The site on the ferredoxin subunit of bifunctional 3-phenylpropionate/cinnamic acid dioxygenase is made of loops, where nonpolar side chains lie among histidines, threonines and exposed backbone. A binder has to cover this mixed surface while making up for the water it displaces from polar groups.

Target sequence: MLEVCALAELPAGERRTVAWEGTEIGVFNCDGEILAIEDVCTHDGASLGDGPLDTGACTVECPRHGALFDLRTGAALTLPAYIPVETFPVLVEDGQIKIEVE

Starting minibinder, 86 residues: MKASDLSKEEQRTFQQLFINVLNRKQAEKHPKLPKMKHLSEEEIYEILYESADEIIEKFYEKTGIKLTEKDLKEIIDYLVWLVFNV

Predicted structure:
């Protein structure tokens, strides 16, 4: 398990990035649902970390070319991306956000 | 029909069908690969034209719009260009 932060430190609509073994993982509070994805757009390798978060749809938009990704499944929802991003299981335990890394 | 003749919602619907077909067909063709790989332009066209009837039917089911084969080709040509040139 990789420690991220306290749940209180990640309010709804906010995100945080953690590093694991040379990759960036984005952790999002999507209106109370804590979700984690590999923070790399599959079209061209751009970071998703600054992209718009839509908490209603629970999607993140790549800031470079606008590909949307579903935060729950990692699915690419719009072109130019079509390959999904990797997702990571999230555990919130004793007010602490943790992610499973394999 | 051009992609620009569709509403933004209809374009997203088509793009999701496009993406779903690519992912599903690649998984069927390469069931032992652990991850989806990037496809060549030729591979993308092969998959999409193998699935043309499915795409037309599902797009009609979701939108009420019946695409002809010509419409399909025009929209696919634009979207493939987008994938490789943007």
């Amino acid at each position: 398990m990789l420690e991220v932060c306290a749940l209180a430190e990640l309010p709804a609509g906010e995100r945080r990035t953690v590093a694991w073994e040379g990759t960036e993982i984005g952790v999002f509070n999507c209106d109370g649902e804590i979700l984690a994805i590999e923070d790399v757009c599959t079209h061209d390798g751009a970071s998703l970390g600054d992209g718009p978060l839509d908490t209603g749809a629970c999607t993140v938009e790549c800031p470079r070319h606008g590909a949307l990704f579903d935060l729950r499944t990692g699915a690419a929802l719009t072109l130019p991306a079509y390959i999904p991003v990797e997702t990571f299981p999230v555990l919130v335990e004793d007010g602490q956000i943790k992610i499973e890394v394999e | 029909m051009k992609a620009s003749d569709l509403s933004k919602e209809e374009q997203r619907t088509f793009q999701q069908l496009f993406i779903n077909v690519l992912n599903r067909k690649q998984a069927e063709k390469h069931p032992k690969l652990p991850k989806m790989k990037h496809l060549s332009e030729e591979e993308i066209y092969e998959i999409l034209y193998e699935s043309a009837d499915e795409i037309i039917e599902k797009f009609y089911e979701k939108t009420g719009i019946k695409l002809t084969e010509k419409d399909l080709k025009e929209i696919i040509d634009y979207l493939v260009w987008l994938v490789f040139n943007v």

All structures and outcomes here were computed rather than measured, with each substitution judged by how a predictive model rated the interface.

## Step 1: His38Val, Leu39Val, Val83Gln

In a binder loop, His38 touched target Ile83, while Leu39 lay against target Tyr82 and made a backbone hydrogen bond to it. Val83, in helix 3, met the same tyrosine and bonded through its backbone to target His43. Replacing all three ranked far worse than the start. No reliable complex was predicted, so the cause could not be located.

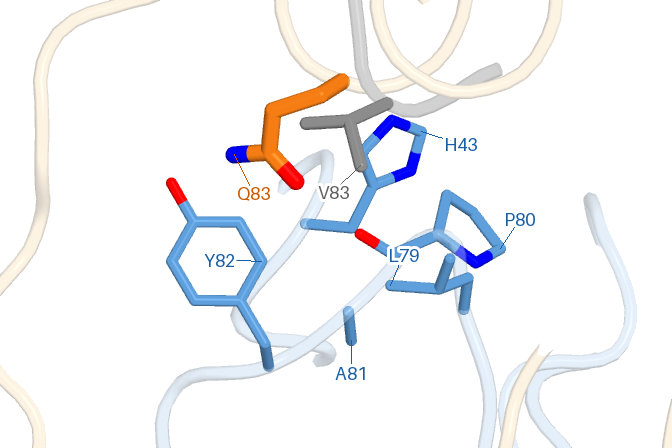
Val83Gln near target His43 and Tyr82, with the old side chain gray, the new one orange and target residues blue. These views use one predicted model apiece and draw its polar contacts as dashes; some don't hold up in repeat predictions, and the text doesn't count them.

## Step 2: His38Val, Leu39Glu

This step changed only the loop residues that touched target Ile83 and Tyr82. The variant was predicted to bind worse than the start. Val38 still reached target Ile83, and Glu39 kept the backbone bond but lost the packing against Tyr82. A carboxylate probably suited that ring poorly, although Val38 may have shared the blame.

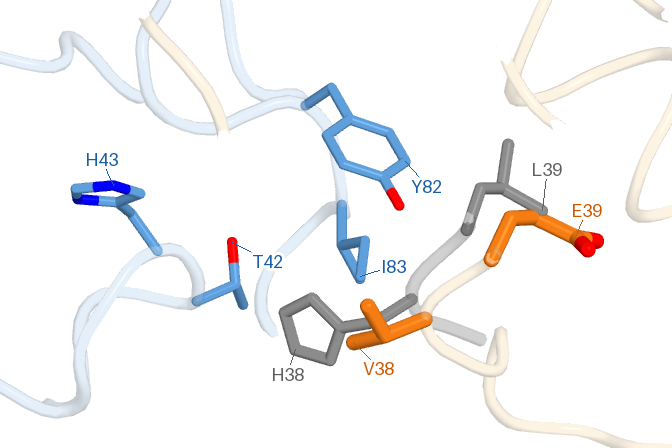
His38Val and Leu39Glu beside target Tyr82 and Ile83.

## Step 3: Arg12Val, Ile19Tyr, Val86His

In helix 1, Arg12 touched target Thr78, and Ile19 sat against target residues Ala76 to Leu79 and Tyr82. The terminal Val86 contacted target His43 and His65. This combination ranked far worse than the start and gave no dependable binding arrangement. Tyrosine may have been too bulky for position 19, but it was not tested alone.

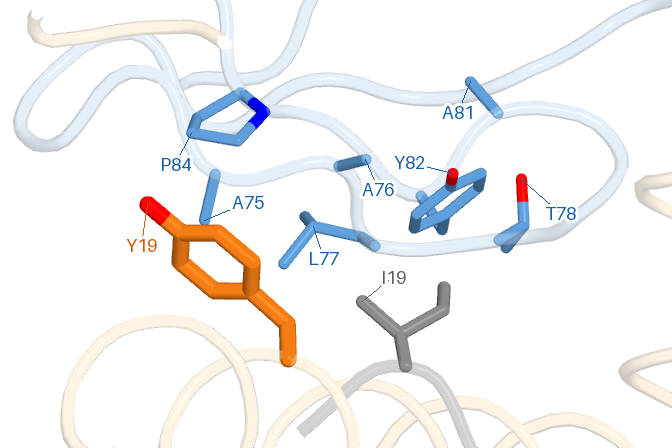
Ile19Tyr among target Ala76, Leu77, Thr78 and Tyr82.

## Step 4: Met36Pro, Leu79Asn, Val86Leu

The binder's loop residue Met36 touched target Tyr82 and Ile83, its Leu79 in helix 3 met the target's own Leu79, and Val86 rested on target His65. The variant ranked better and became the current lead, carrying all three substitutions forward. Pro36 now met target Pro84, Asn79 retained its partner, and Leu86 added target Pro80. Leucine's longer reach may have helped, though no substitution could be credited separately.

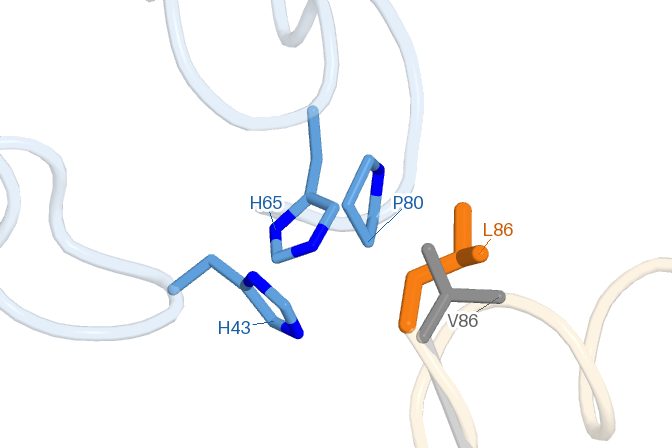
Val86Leu with target His43, His65 and Pro80.

## Step 5: Leu86Met

Leu86 lay against target His65 and Pro80, with a backbone hydrogen bond to His43. Methionine left the ranking essentially unchanged, and leucine stayed. Met86 kept both packing contacts without the bond, suggesting that a flexible nonpolar side chain was enough here.

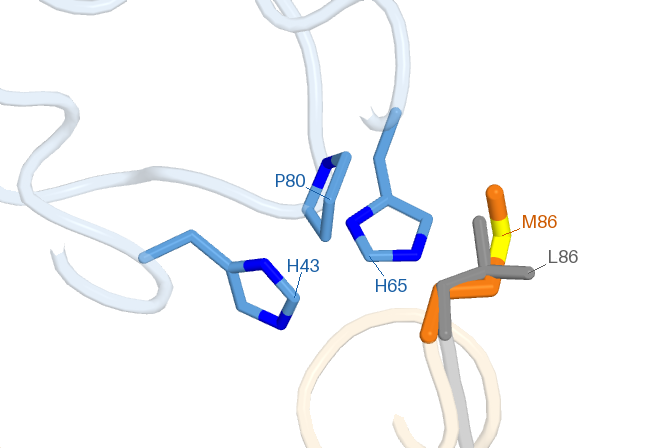
Leu86Met beside target His43, His65 and Pro80.

## Step 6: Arg12Val, Lys37Leu, Leu82Pro

Arg12 contacted target Thr78, whereas loop residue Lys37 only grazed target Tyr82 and Ile83, and the binder's Leu82 brushed target His43 and Pro80. Predicted binding was far worse than for the current lead, and the binder could not be placed reliably. Proline lacks an amide hydrogen and may have disrupted helix 3 beside Val83, although the other substitutions could also have contributed.

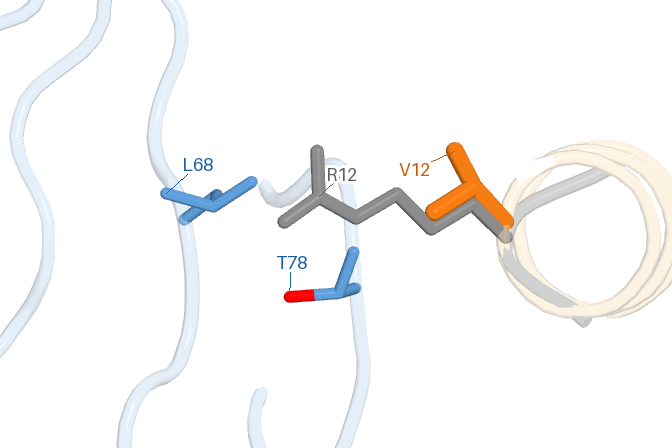
Arg12Val, overlaid on the earlier design's pose, near target Leu68 and Thr78.

## Step 7: Arg12Ile, Ile44Met

Arg12 leaned on target Thr78, and Ile44 in helix 2 on target Tyr82. With both replaced, the design was predicted to bind better and became the current lead. Ile12 and Met44 kept the same partners, so the contacts did not explain the gain.

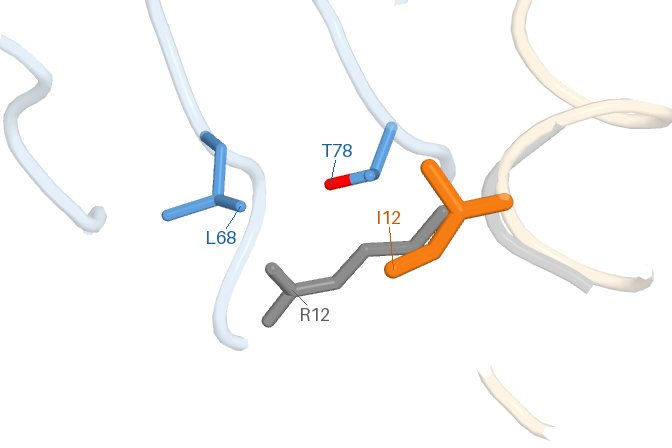
Arg12Ile near target Leu68 and Thr78.

## Step 8: Lys35Glu, Leu86Glu

Loop residue Lys35 was in marginal contact with target Glu38 and Glu86, while the binder's Leu86 covered target His65 and Pro80. The pair ranked worse than the current lead. Glu35 had no consistent partner, and the binder's Glu86 kept its packing and added a backbone bond to target His65. Charge repulsion at position 35, or the cost of partly burying a charge at 86, could have been responsible.

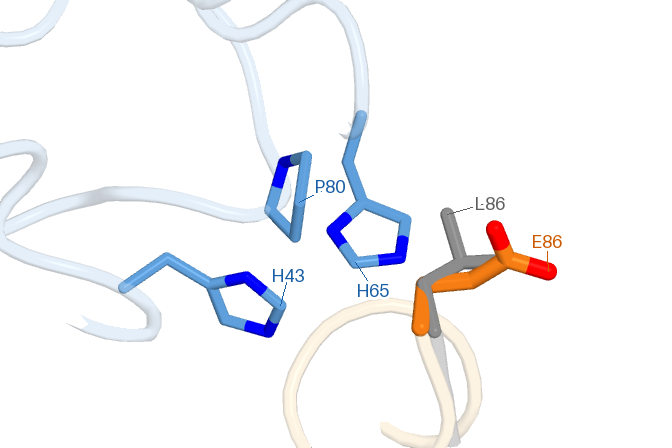
Leu86Glu with target His43, His65 and Pro80.

## Step 9: Gln15Val, Val83Ala, Leu86Phe

Gln15 in helix 1 hydrogen-bonded to the backbone of target Leu79. Val83 nestled against target Leu79, Pro80 and Tyr82, and Leu86 against target His65 and Pro80. The result ranked far worse, with no trustworthy model of the complex. Valine could not have made glutamine's bond and alanine offered less surface, but the individual effects remained unresolved.

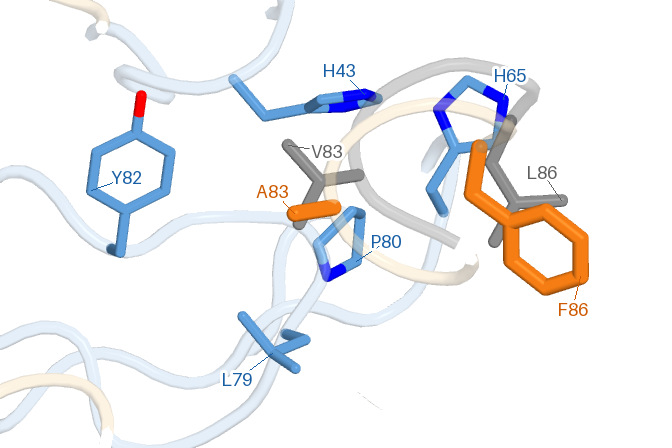
Val83Ala and Leu86Phe with target His43, His65, Leu79, Pro80 and Tyr82.

## Step 10: Ile12Gln

Ile12 touched target Thr78. Glutamine ranked about level with it, so the current lead kept isoleucine. Gln12 met the same threonine, whose methyl and hydroxyl groups plausibly accommodated either kind of neighbour.

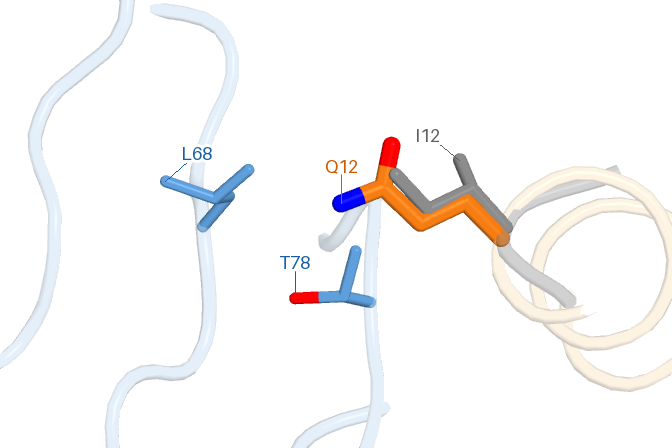
Ile12Gln beside target Leu68 and Thr78.

## Step 11: Leu86His

Leu86, against target His65 and Pro80, was the only residue changed. The histidine variant was predicted to bind worse. It held on to target His65 but lost Pro80, perhaps because a flat, polar ring fitted there less well than an aliphatic chain.

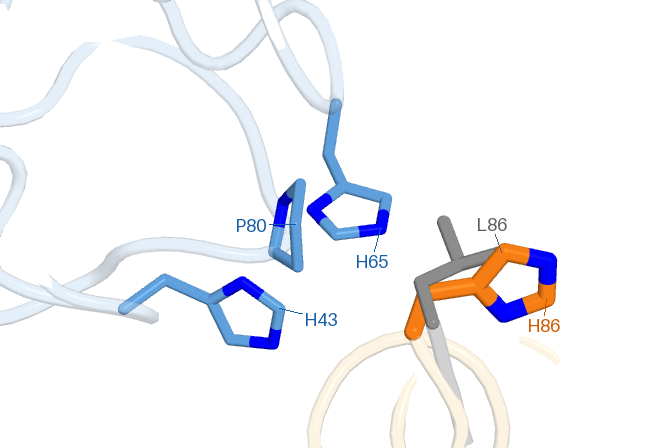
Leu86His near target His43, His65 and Pro80.

## Step 12: Asn23Leu

Asn23 in helix 1 hydrogen-bonded to the backbone of target Tyr82. Leucine ranked better and was carried into the current lead. It gave up the bond and settled against target Pro84. Covering that nonpolar ring was probably worth more than a bond for which water could compete.

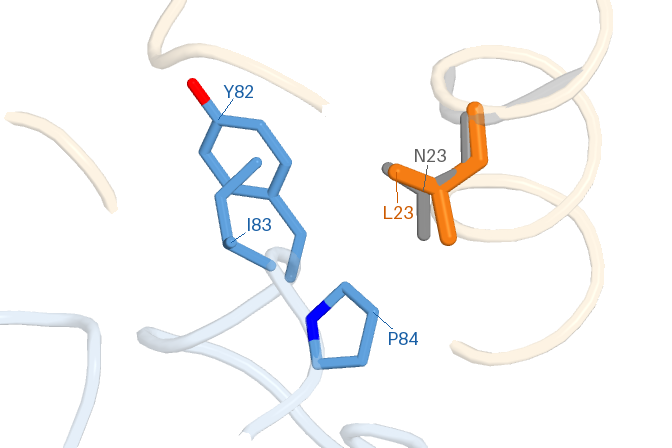
Asn23Leu alongside target Tyr82, Ile83 and Pro84.

## Step 13: Gln15Leu

Gln15 both touched target Leu79 and bonded to its backbone. With leucine there, predicted binding was far worse. Leu15 contacted target Thr78 and Leu79, but the bond was gone and the binder's Ile12 lost Thr78. The glutamine amide probably satisfied a covered backbone group and helped position helix 1.

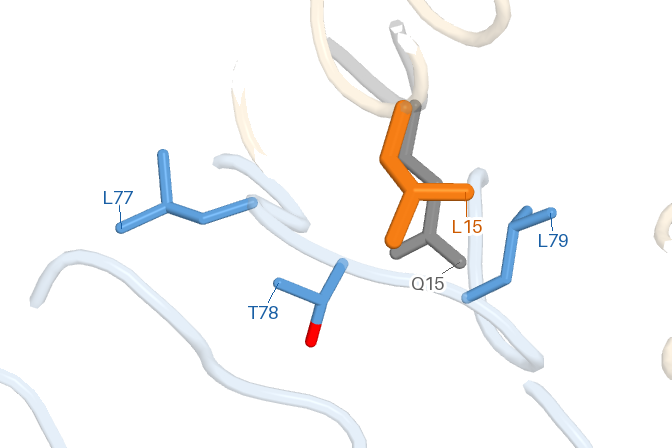
Gln15Leu with target Leu77, Thr78 and Leu79.

## Step 14: Phe18Leu, Ile19Leu

In helix 1, Phe18 rested on target Leu79, and Ile19 on target Thr78, Leu79 and Tyr82. The double substitution ranked far worse. Leu18 scarcely reached its partner, while Leu19 exchanged target Thr78 for Ala76 and Leu77. Both positions stayed nonpolar, so shape likely mattered at one or both.

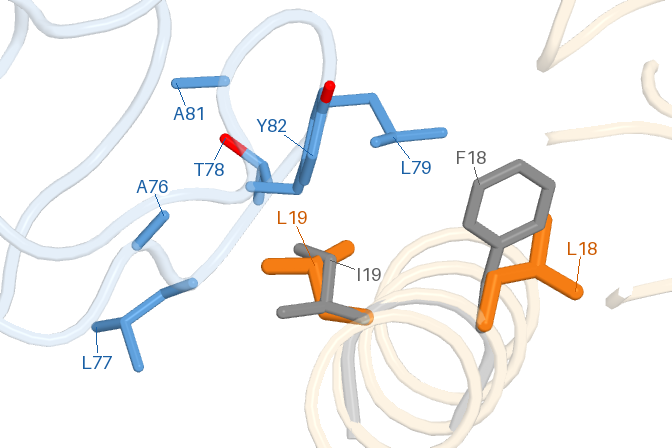
Phe18Leu and Ile19Leu among target Ala76, Leu77, Thr78, Leu79 and Tyr82.

## Step 15: Leu86Asp

In the current lead, Leu86 touched only target His65. Aspartate ranked worse. It made a backbone bond to target His43 but lost His65, consistent with a short, charged side chain covering that ring poorly.

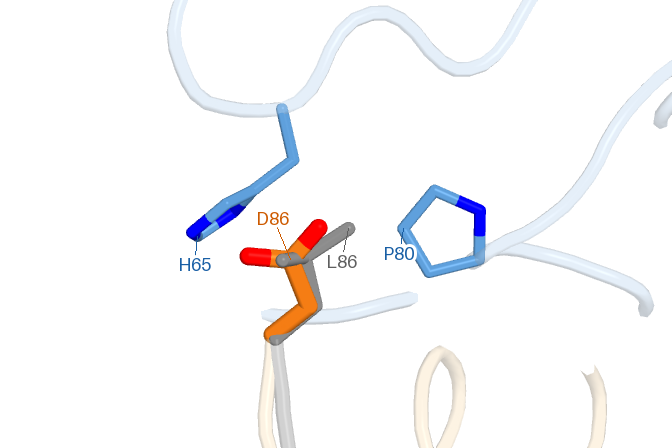
Leu86Asp near target His65 and Pro80.

## Step 16: Ile19Glu, Lys37Glu

Ile19 sat among target Thr78, Leu79 and Tyr82, while Lys37 skimmed target Tyr82 and Ile83. This variant was predicted to bind far worse. Glu19 touched only target Ala76 and Tyr82, and Glu37 stayed peripheral. The binder's Pro36 and Leu82 gained target Ile83 and Leu79, respectively. A charge in the nonpolar patch at position 19 was the likelier cause, though it was not isolated.

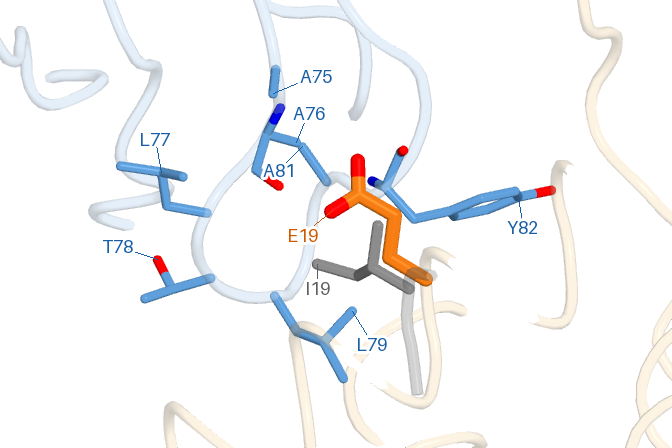
Ile19Glu among target Ala76, Thr78, Leu79 and Tyr82.

## What the predictions favored

The best design came from step 12 and ranked far better than the start. It carried Arg12Ile, Asn23Leu, Met36Pro, Ile44Met, Leu79Asn and Val86Leu.

Final sequence: MKASDLSKEEQITFQQLFINVLLRKQAEKHPKLPKPKHLSEEEMYEILYESADEIIEKFYEKTGIKLTEKDLKEIIDYNVWLVFNL

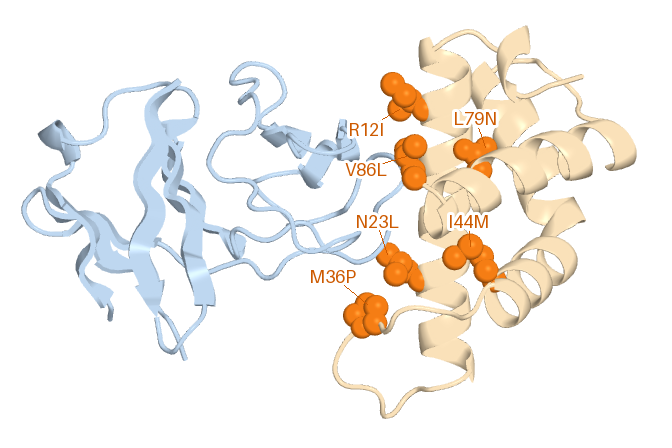
The final complex, with the target pale blue, the binder pale orange and side chains that differ from the start as orange spheres.

The predictions favored closely fitted, mostly nonpolar cover for target Leu79 and Tyr82, supplied by binder Phe18, Ile19, Leu22, Leu39, Met44 and Val83. They also favored glutamine at 15 for its bond to the target backbone, leucine at 23 against target Pro84, and leucine or methionine at 86 against target His65. Position 12 accepted isoleucine or glutamine. In the final model, binder Leu39 and Val83 made backbone bonds to target Tyr82 and His43, His38 bonded to the backbone of target Thr42, and Lys35 formed a salt bridge with target Glu86.

The predictions disfavored losing the amide at binder position 15 and placing histidine or aspartate at 86. Less certainly, because the substitutions came in groups, they argued against reshaping 18 and 19, acids at 19, 35 or 39, replacing Val83, and proline in helix 3.